The site on this plasmid stabilization protein from Moraxella posed a problem of mixed chemistry. Its helices exposed tryptophan, leucine and methionine side chains among acids and lysines, with a short strand alongside, so a binder had to cover greasy surface while leaving nearby charges paired or solvated. All structures and binding outcomes described here were computed predictions, and none came from an assay.

Target sequence: MSFQITVLSSAWDDLKSLLEFYDKVSSDQILIDRIADYVMQSIETLQTFPERHVVAFYRYESPIYKMILTRFPILIYYFIDHRYHTVVVAQIRHAKENPQTARRLFGVED

Starting 77-residue minibinder: QVTIDEISVEVRMASVQPDGTIEGLVKVRVTLKNGEEVNVIAFIKITPLNEKRAAVDYDVIIGGKTVKVRRIEPPPQ

In silico complex, binder last:
Amino acid sequence: MSFQITVLSSAWDDLKSLLEFYDKVSSDQILIDRIADYVMQSIETLQTFPERHVVAFYRYESPIYKMILTRFPILIYYFIDHRYHTVVVAQIRHAKENPQTARRLFGVED
Amino acid sequence: QVTIDEISVEVRMASVQPDGTIEGLVKVRVTLKNGEEVNVIAFIKITPLNEKRAAVDYDVIIGGKTVKVRRIEPPPQ
């Protein structure tokens, strides 16, 4: 049984910023298209066995998962809403970013 | 001089947000009269304004920057 996927506004904003960065440094629209496709395809894999990825941290005892993409240094943070059988993608970050940034955006204090 | 022959928009993925807006990623293919094809990525956001109208925003990534386009649907008369 497959999960539904919801991508939150915050994750769309993250992806936009990430694609803008790659576009600015490369000026290569084919590359931008490939990155976007790779990210979308990776998110779609979360429809099955979404709990297979590492737990990055907990928010009020609920796990926040992290999917690590290897073709491009991208991290996808998500959680699972079991009430609605839904994977919720909340952040998409560049792998070189400070991991504390993701914790702060989820409202988790250090 | 370059003239547009066809514009094609394909939704790649879209989600309804908790506040009721719809956000997603679309691919836009512009075919020119000379046979050339330009493919760009755009982010779409649909915001209900009232019972009959919505704002449709596109953030188009092209040429190292984002071009913002806004439409009201249905169009005003």

The binder presented a sheet to the target. Its first strand ran past target residues Thr6 to Ser9, while its other strands faced the helices bearing Trp12 and Met40. In each round, a script mutated the best design so far, called the parent sequence, and the variant was compared with that parent.

Round 1 introduced V40S/I41Y, and predicted affinity was essentially unchanged. Binder position 40 only grazed target Gln29 with either side chain. On the same third strand, Ile41 had rested against target Asp33, whereas tyrosine also reached Ala36 and hydrogen-bonded to Asp37. Binder Lys27 lost its salt bridge to that aspartate, so one polar interaction may simply have replaced another. The parent sequence was kept.

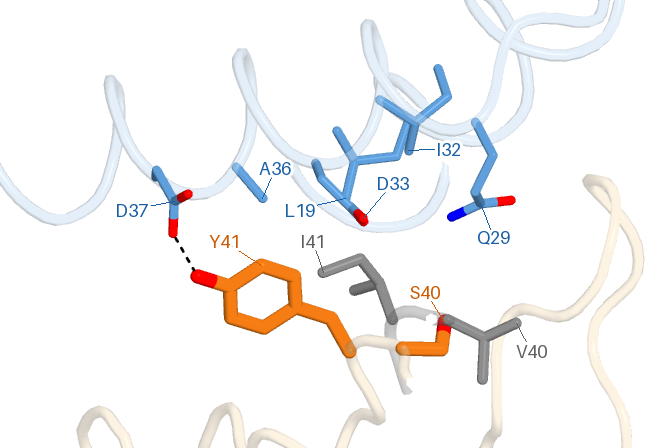
V40S/I41Y near target Gln29, Asp33, Ala36 and Asp37, with old side chains in gray, new ones in orange and target residues in blue. Here and below, any dashes link polar atoms that lie close in one sampled model; only those that persist from model to model count as bonds in the text.

With F43P/K68L in round 2, predicted affinity fell sharply. Binder Phe43, on the third strand, had lain against target Trp12, Leu15, Lys16 and Leu19, and Lys68 had sat near the like charge of target Lys16. The variant could not be placed on the target with confidence. Proline both removes the aromatic ring and disrupts strand hydrogen bonding, making it the likelier cause, although the mutations were not separated.

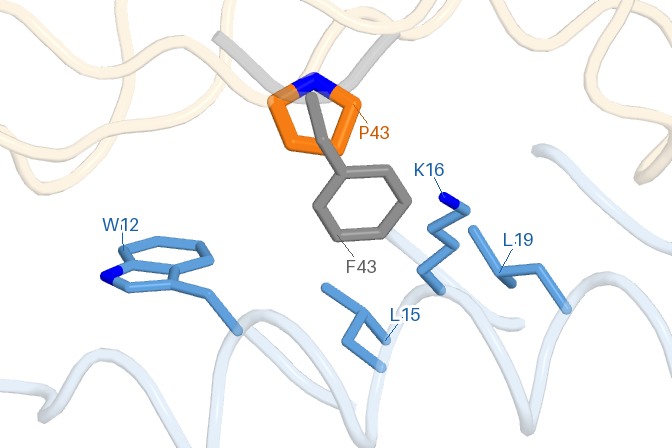
F43P beside target Trp12, Leu15, Lys16 and Leu19.

In round 3, R12E/L25A underperformed badly in silico. Binder Arg12, on the first strand, had formed a salt bridge with target Glu44. Glutamate still touched target Met40 but put a negative charge near Asp37, which probably caused repulsion. On the second strand, Ala25 kept leucine's contact with target Trp12 and added Met40, while binder Lys27 and Ile41 both lost hold of target Asp33.

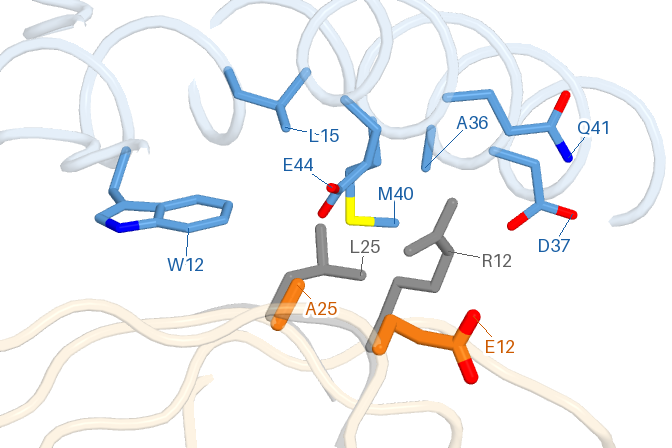
R12E/L25A with target Trp12, Asp37, Met40 and Glu44.

Round 4's D59Q/G64Y came out behind in the prediction. On the binder's fourth strand, Asp59 had paired with target Lys16, and neutral glutamine reduced that salt bridge to a hydrogen bond. In the following loop, tyrosine gave up Gly64's backbone hydrogen bond to target Asp23 for a bond to Ser27. Either exchange could have been costly.

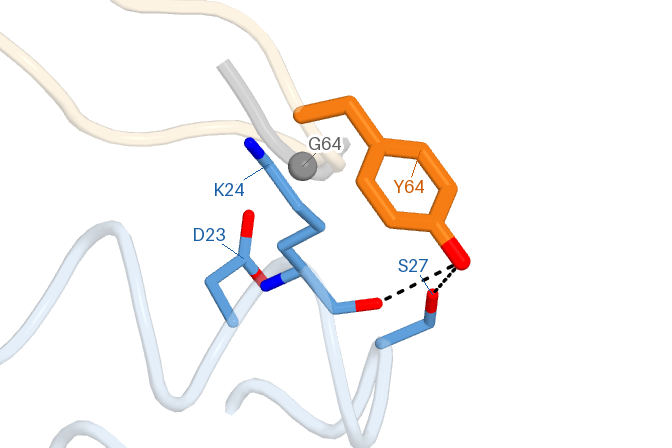
G64Y near target Asp23, Lys24 and Ser27.

Predicted affinity was much lower for A14P/S15R in round 5. Binder Ala14 had only brushed target Trp12, and proline made no lasting contact. Ser15 had touched target Thr6 and Val7 and hydrogen-bonded to the Val7 backbone, but arginine retained only the Thr6 contact. Binder Gln17 also lost its bonds to the target backbone, suggesting that proline, the bulky arginine or both had displaced this stretch of the first strand.

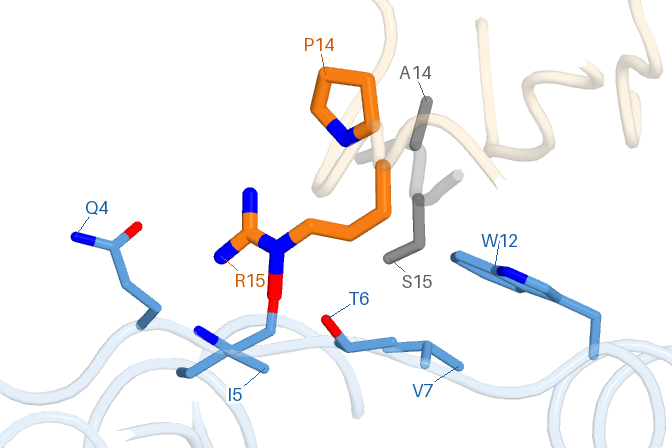
A14P/S15R alongside target Ile5, Thr6, Val7 and Trp12.

Round 6 tested Q17L/E23G, and predicted affinity fell. Leucine preserved binder Gln17's packing against target Leu8 and Ser9 but not its hydrogen bonds to the backbone of Val7 and Ser9. On the second strand, Glu23 had packed and hydrogen-bonded with target Ser9 and Trp12, whereas glycine hardly reached Trp12. Binder Arg12 also left target Met40 and Glu44. The combined losses plausibly explained the decline.

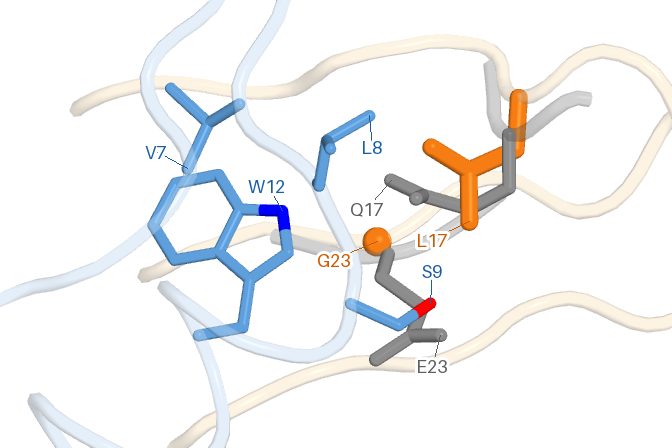
Q17L/E23G with target Val7, Leu8, Ser9 and Trp12.

I7K, in round 7, outperformed the parent sequence in silico. Neither isoleucine nor lysine at this binder loop position made a persistent contact with the target. Binder Leu25 gained contact with target Met40, but it had also done so in variants that did not improve, so the contacts left the gain unexplained. I7K was carried forward in the new parent sequence.

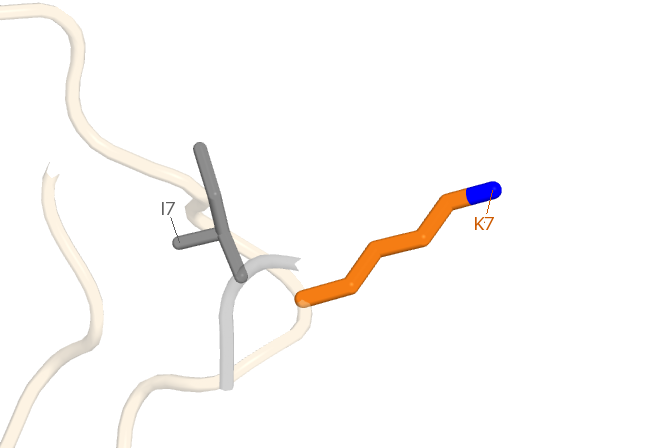
I7K, with the old binder overlaid on the new pose and no target residue close enough to draw.

Round 8 brought Q17N, which left predicted affinity about level. The shorter amide hydrogen-bonded to target Ser9 but gave up glutamine's packing and its bonds to the backbone of Val7 and Ser9. Those particular interactions therefore seemed dispensable, at least with a polar residue still in place. The parent sequence retained Gln17.

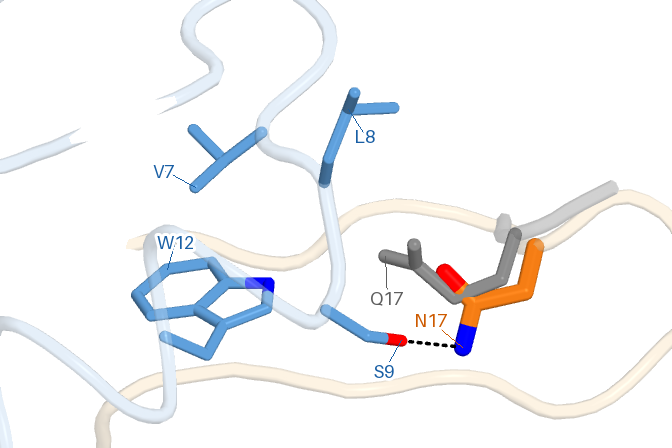
Q17N beside target Val7, Leu8, Ser9 and Trp12.

P18E/F43H came out far behind in the prediction for round 9. The binder's loop residue Pro18 had scarcely touched target Leu8, and glutamate found no steady partner. His43 still met target Trp12 and Lys16 but lost Leu15 and Leu19, consistent with a smaller, more polar ring covering leucines poorly. Binder Leu25 picked up those leucines, while Arg12 left target Met40 and Glu44 for Asp33, suggesting a shifted pose.

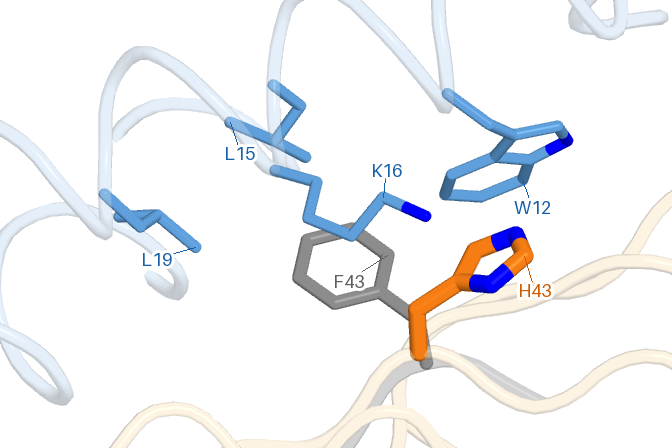
P18E/F43H, shown at position 43 with target Trp12, Leu15, Lys16 and Leu19.

V16S made no appreciable difference to predicted affinity in round 10. Valine and serine on the binder's first strand both merely skimmed target Thr6, so there was little packing to lose. Binder Gln17 gained a hydrogen bond to target Ser9, but the mutation was not kept.

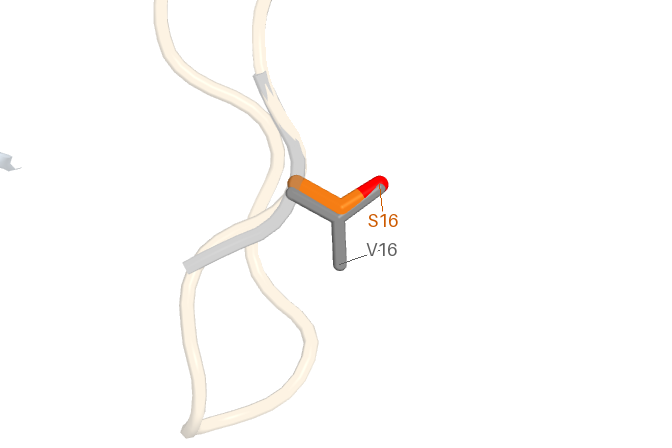
V16S, with no target residue near enough to draw.

In round 11, F43T/D59E lowered predicted affinity steeply. Binder Glu59 preserved aspartate's packing and salt bridge with target Lys16. Thr43, however, touched only that lysine, abandoning target Trp12, Leu15 and Leu19, and binder Arg12 lost its bridge to target Glu44. As in the other variants at position 43, the missing phenyl ring was a likely cause, though a cost from the longer acid could not be excluded.

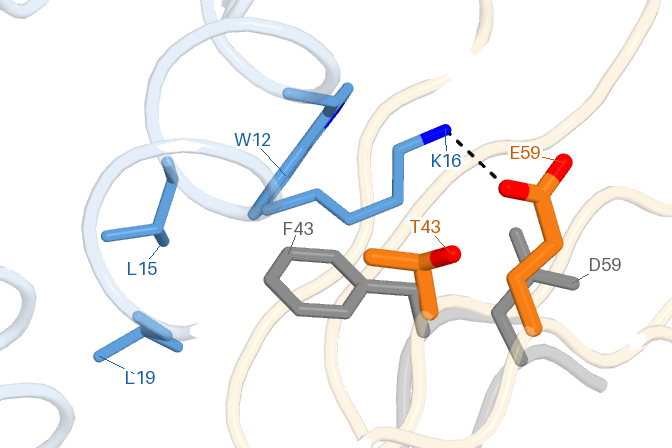
F43T/D59E facing target Trp12, Leu15, Lys16 and Leu19.

The M13L/K27A variant of round 12 underperformed in silico. Binder Met13 had stretched from the first strand across target Trp12, Met40, Ile43 and Glu44, and the shorter, branched leucine reached only Trp12 and Met40. On the second strand, alanine removed Lys27's salt bridge to target Asp37, and binder Arg12 also parted from target Glu44. Reduced packing and charge pairing may both have contributed.

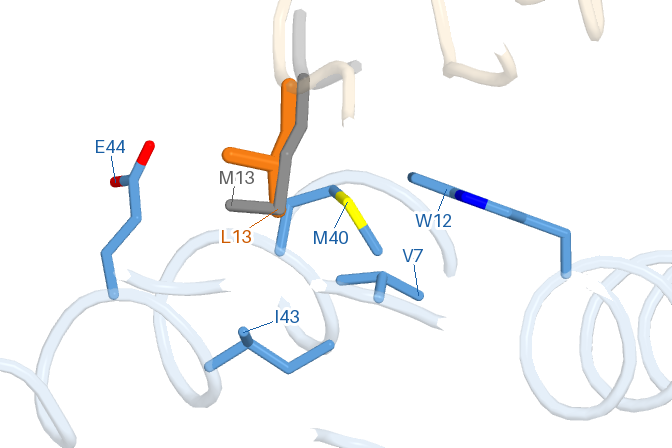
M13L among target Val7, Trp12, Met40, Ile43 and Glu44.

For L25N in round 13, predicted affinity held roughly steady. Asparagine lay against target Trp12 and Met40 as leucine had, so this binder position apparently did not require a hydrophobic residue. Binder Arg12 switched from target Glu44 to Asp33, and Lys27 lost its bridge to target Asp37. New contacts from binder Ile61 to target Ile32 and from binder Gly63 to target Asp23 may have compensated. Leu25 stayed in the parent sequence.

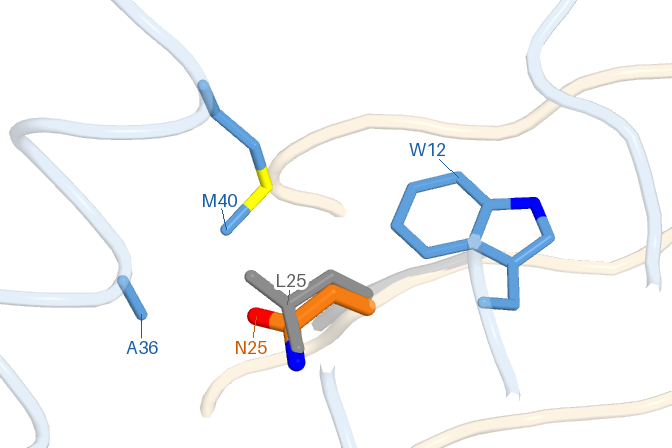
L25N next to target Trp12, Ala36 and Met40.

Round 14 tried V16D, and the prediction came out about even with the parent sequence, which was retained. Aspartate, like valine and serine before it, made only glancing contact with target Thr6. This binder position seemed peripheral enough to accept even a charge.

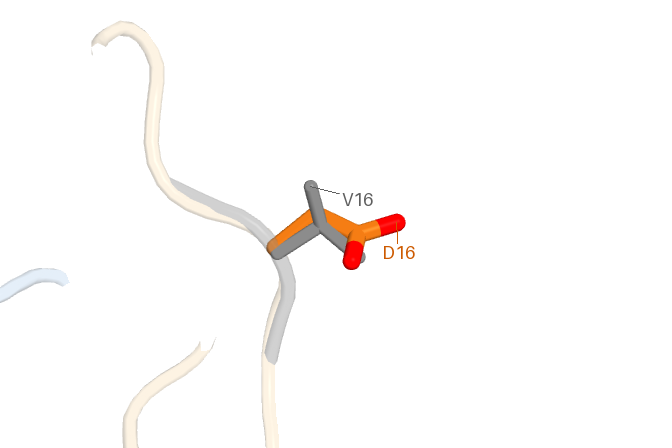
V16D, with no target residue within drawing range.

Predicted affinity rose with I41V/I62V in round 15. Binder Ile41 had contacted target Asp33 and Ala36, whereas valine settled against Ile32 and Ala36. Trading an acidic neighbor for a hydrophobic one may have suited the nonpolar side chain. Position 62, on the fourth strand, remained at the fringe of target Asp23 and Gln29. Binder Leu25 lost target Met40, and binder Ile61 lost a backbone hydrogen bond to target Gln29. Neither mutation was tested alone, and both entered the parent sequence.

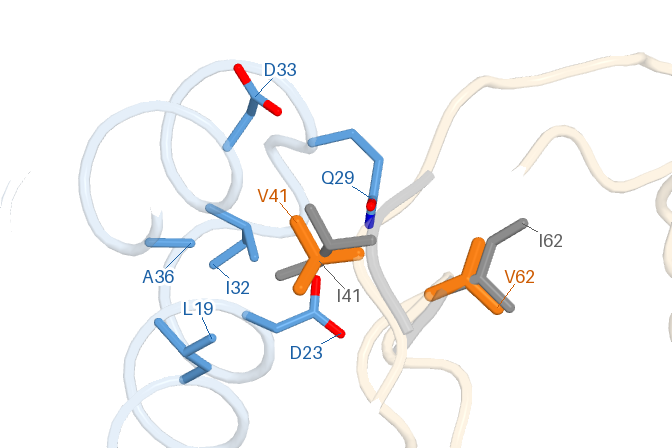
I41V/I62V near target Asp23, Gln29, Ile32, Asp33 and Ala36.

E23Q/K65M, in round 16, neither raised nor lowered predicted affinity noticeably. Binder Gln23 kept the packing on target Ser9 and Trp12 and the backbone hydrogen bond to Trp12. It removed a like charge near target Asp13 but lost the hydrogen bond to Ser9, effects that may have canceled. On the fifth strand, Met65 bonded to target Asp23 through its backbone just as lysine had. The pair was not adopted.

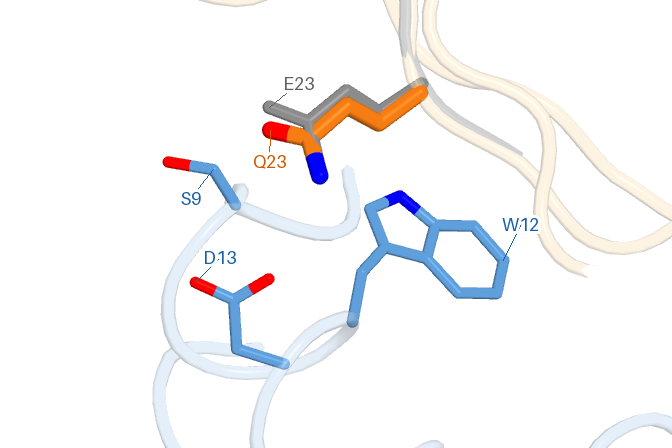
E23Q with target Ser9, Trp12 and Asp13.

Round 17 combined L25V/D59N, and predicted affinity was lower. Binder Val25 stayed on target Trp12 while exchanging Ala36 for Met40. Asn59 still touched target Lys16 but could not form a salt bridge, and binder Arg12 lost its bridge to target Glu44. Because position 25 had tolerated asparagine, the missing charge at 59 was the more plausible cause, though valine was not tested alone.

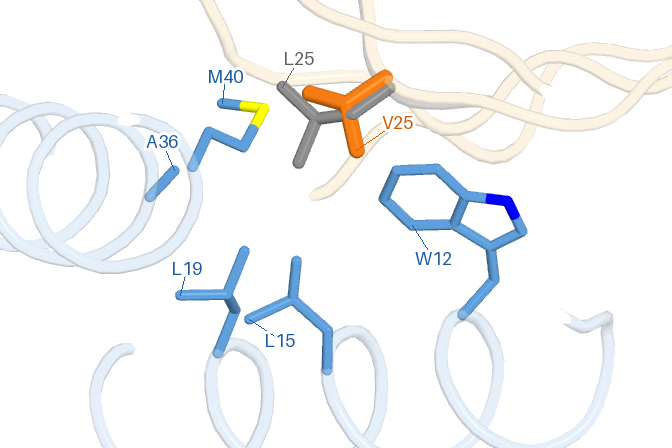
L25V beside target Trp12, Ala36 and Met40.

The best design overall was the round 15 variant, carrying I7K/I41V/I62V. Its predicted affinity was far higher than that of the starting design, and its interface was modeled with confidence.

Final sequence: QVTIDEKSVEVRMASVQPDGTIEGLVKVRVTLKNGEEVNVVAFIKITPLNEKRAAVDYDVIVGGKTVKVRRIEPPPQ

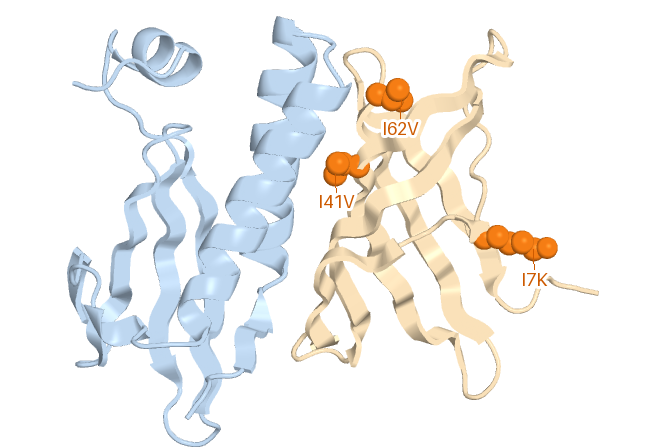
The final complex, with the target in pale blue, the binder in pale orange and side chains that differ from the start as orange spheres.

The predictions favored a binder that covered the target's exposed hydrophobic surface, with Phe43 over target Trp12, Leu15 and Leu19, and the long, flexible Met13 reaching target Met40 and Ile43. Around this core they favored complementary charges: binder Asp59 opposite target Lys16, and binder Arg12 and Lys27 facing target Asp33, Asp37 and Glu44, although individual bridges there could shift. At the edges, the preferred design had a small Ser15 bonding to the target's Val7 backbone, a polar residue at 17, a glutamate or glutamine at 23 against target Ser9 and Trp12, and Gly64 bonding to target Asp23. It also carried a compact Val41 against target Ile32 and Ala36, together with Val62 and the unexplained Lys7. Binder position 16 was permissive, and 25 accepted asparagine.

The changes to avoid, according to the predictions, were proline in the contacting strands, a smaller or polar residue at 43, an acid at 12 and a neutral residue at 59. Each appeared only in paired mutations, so its individual cost remained an inference.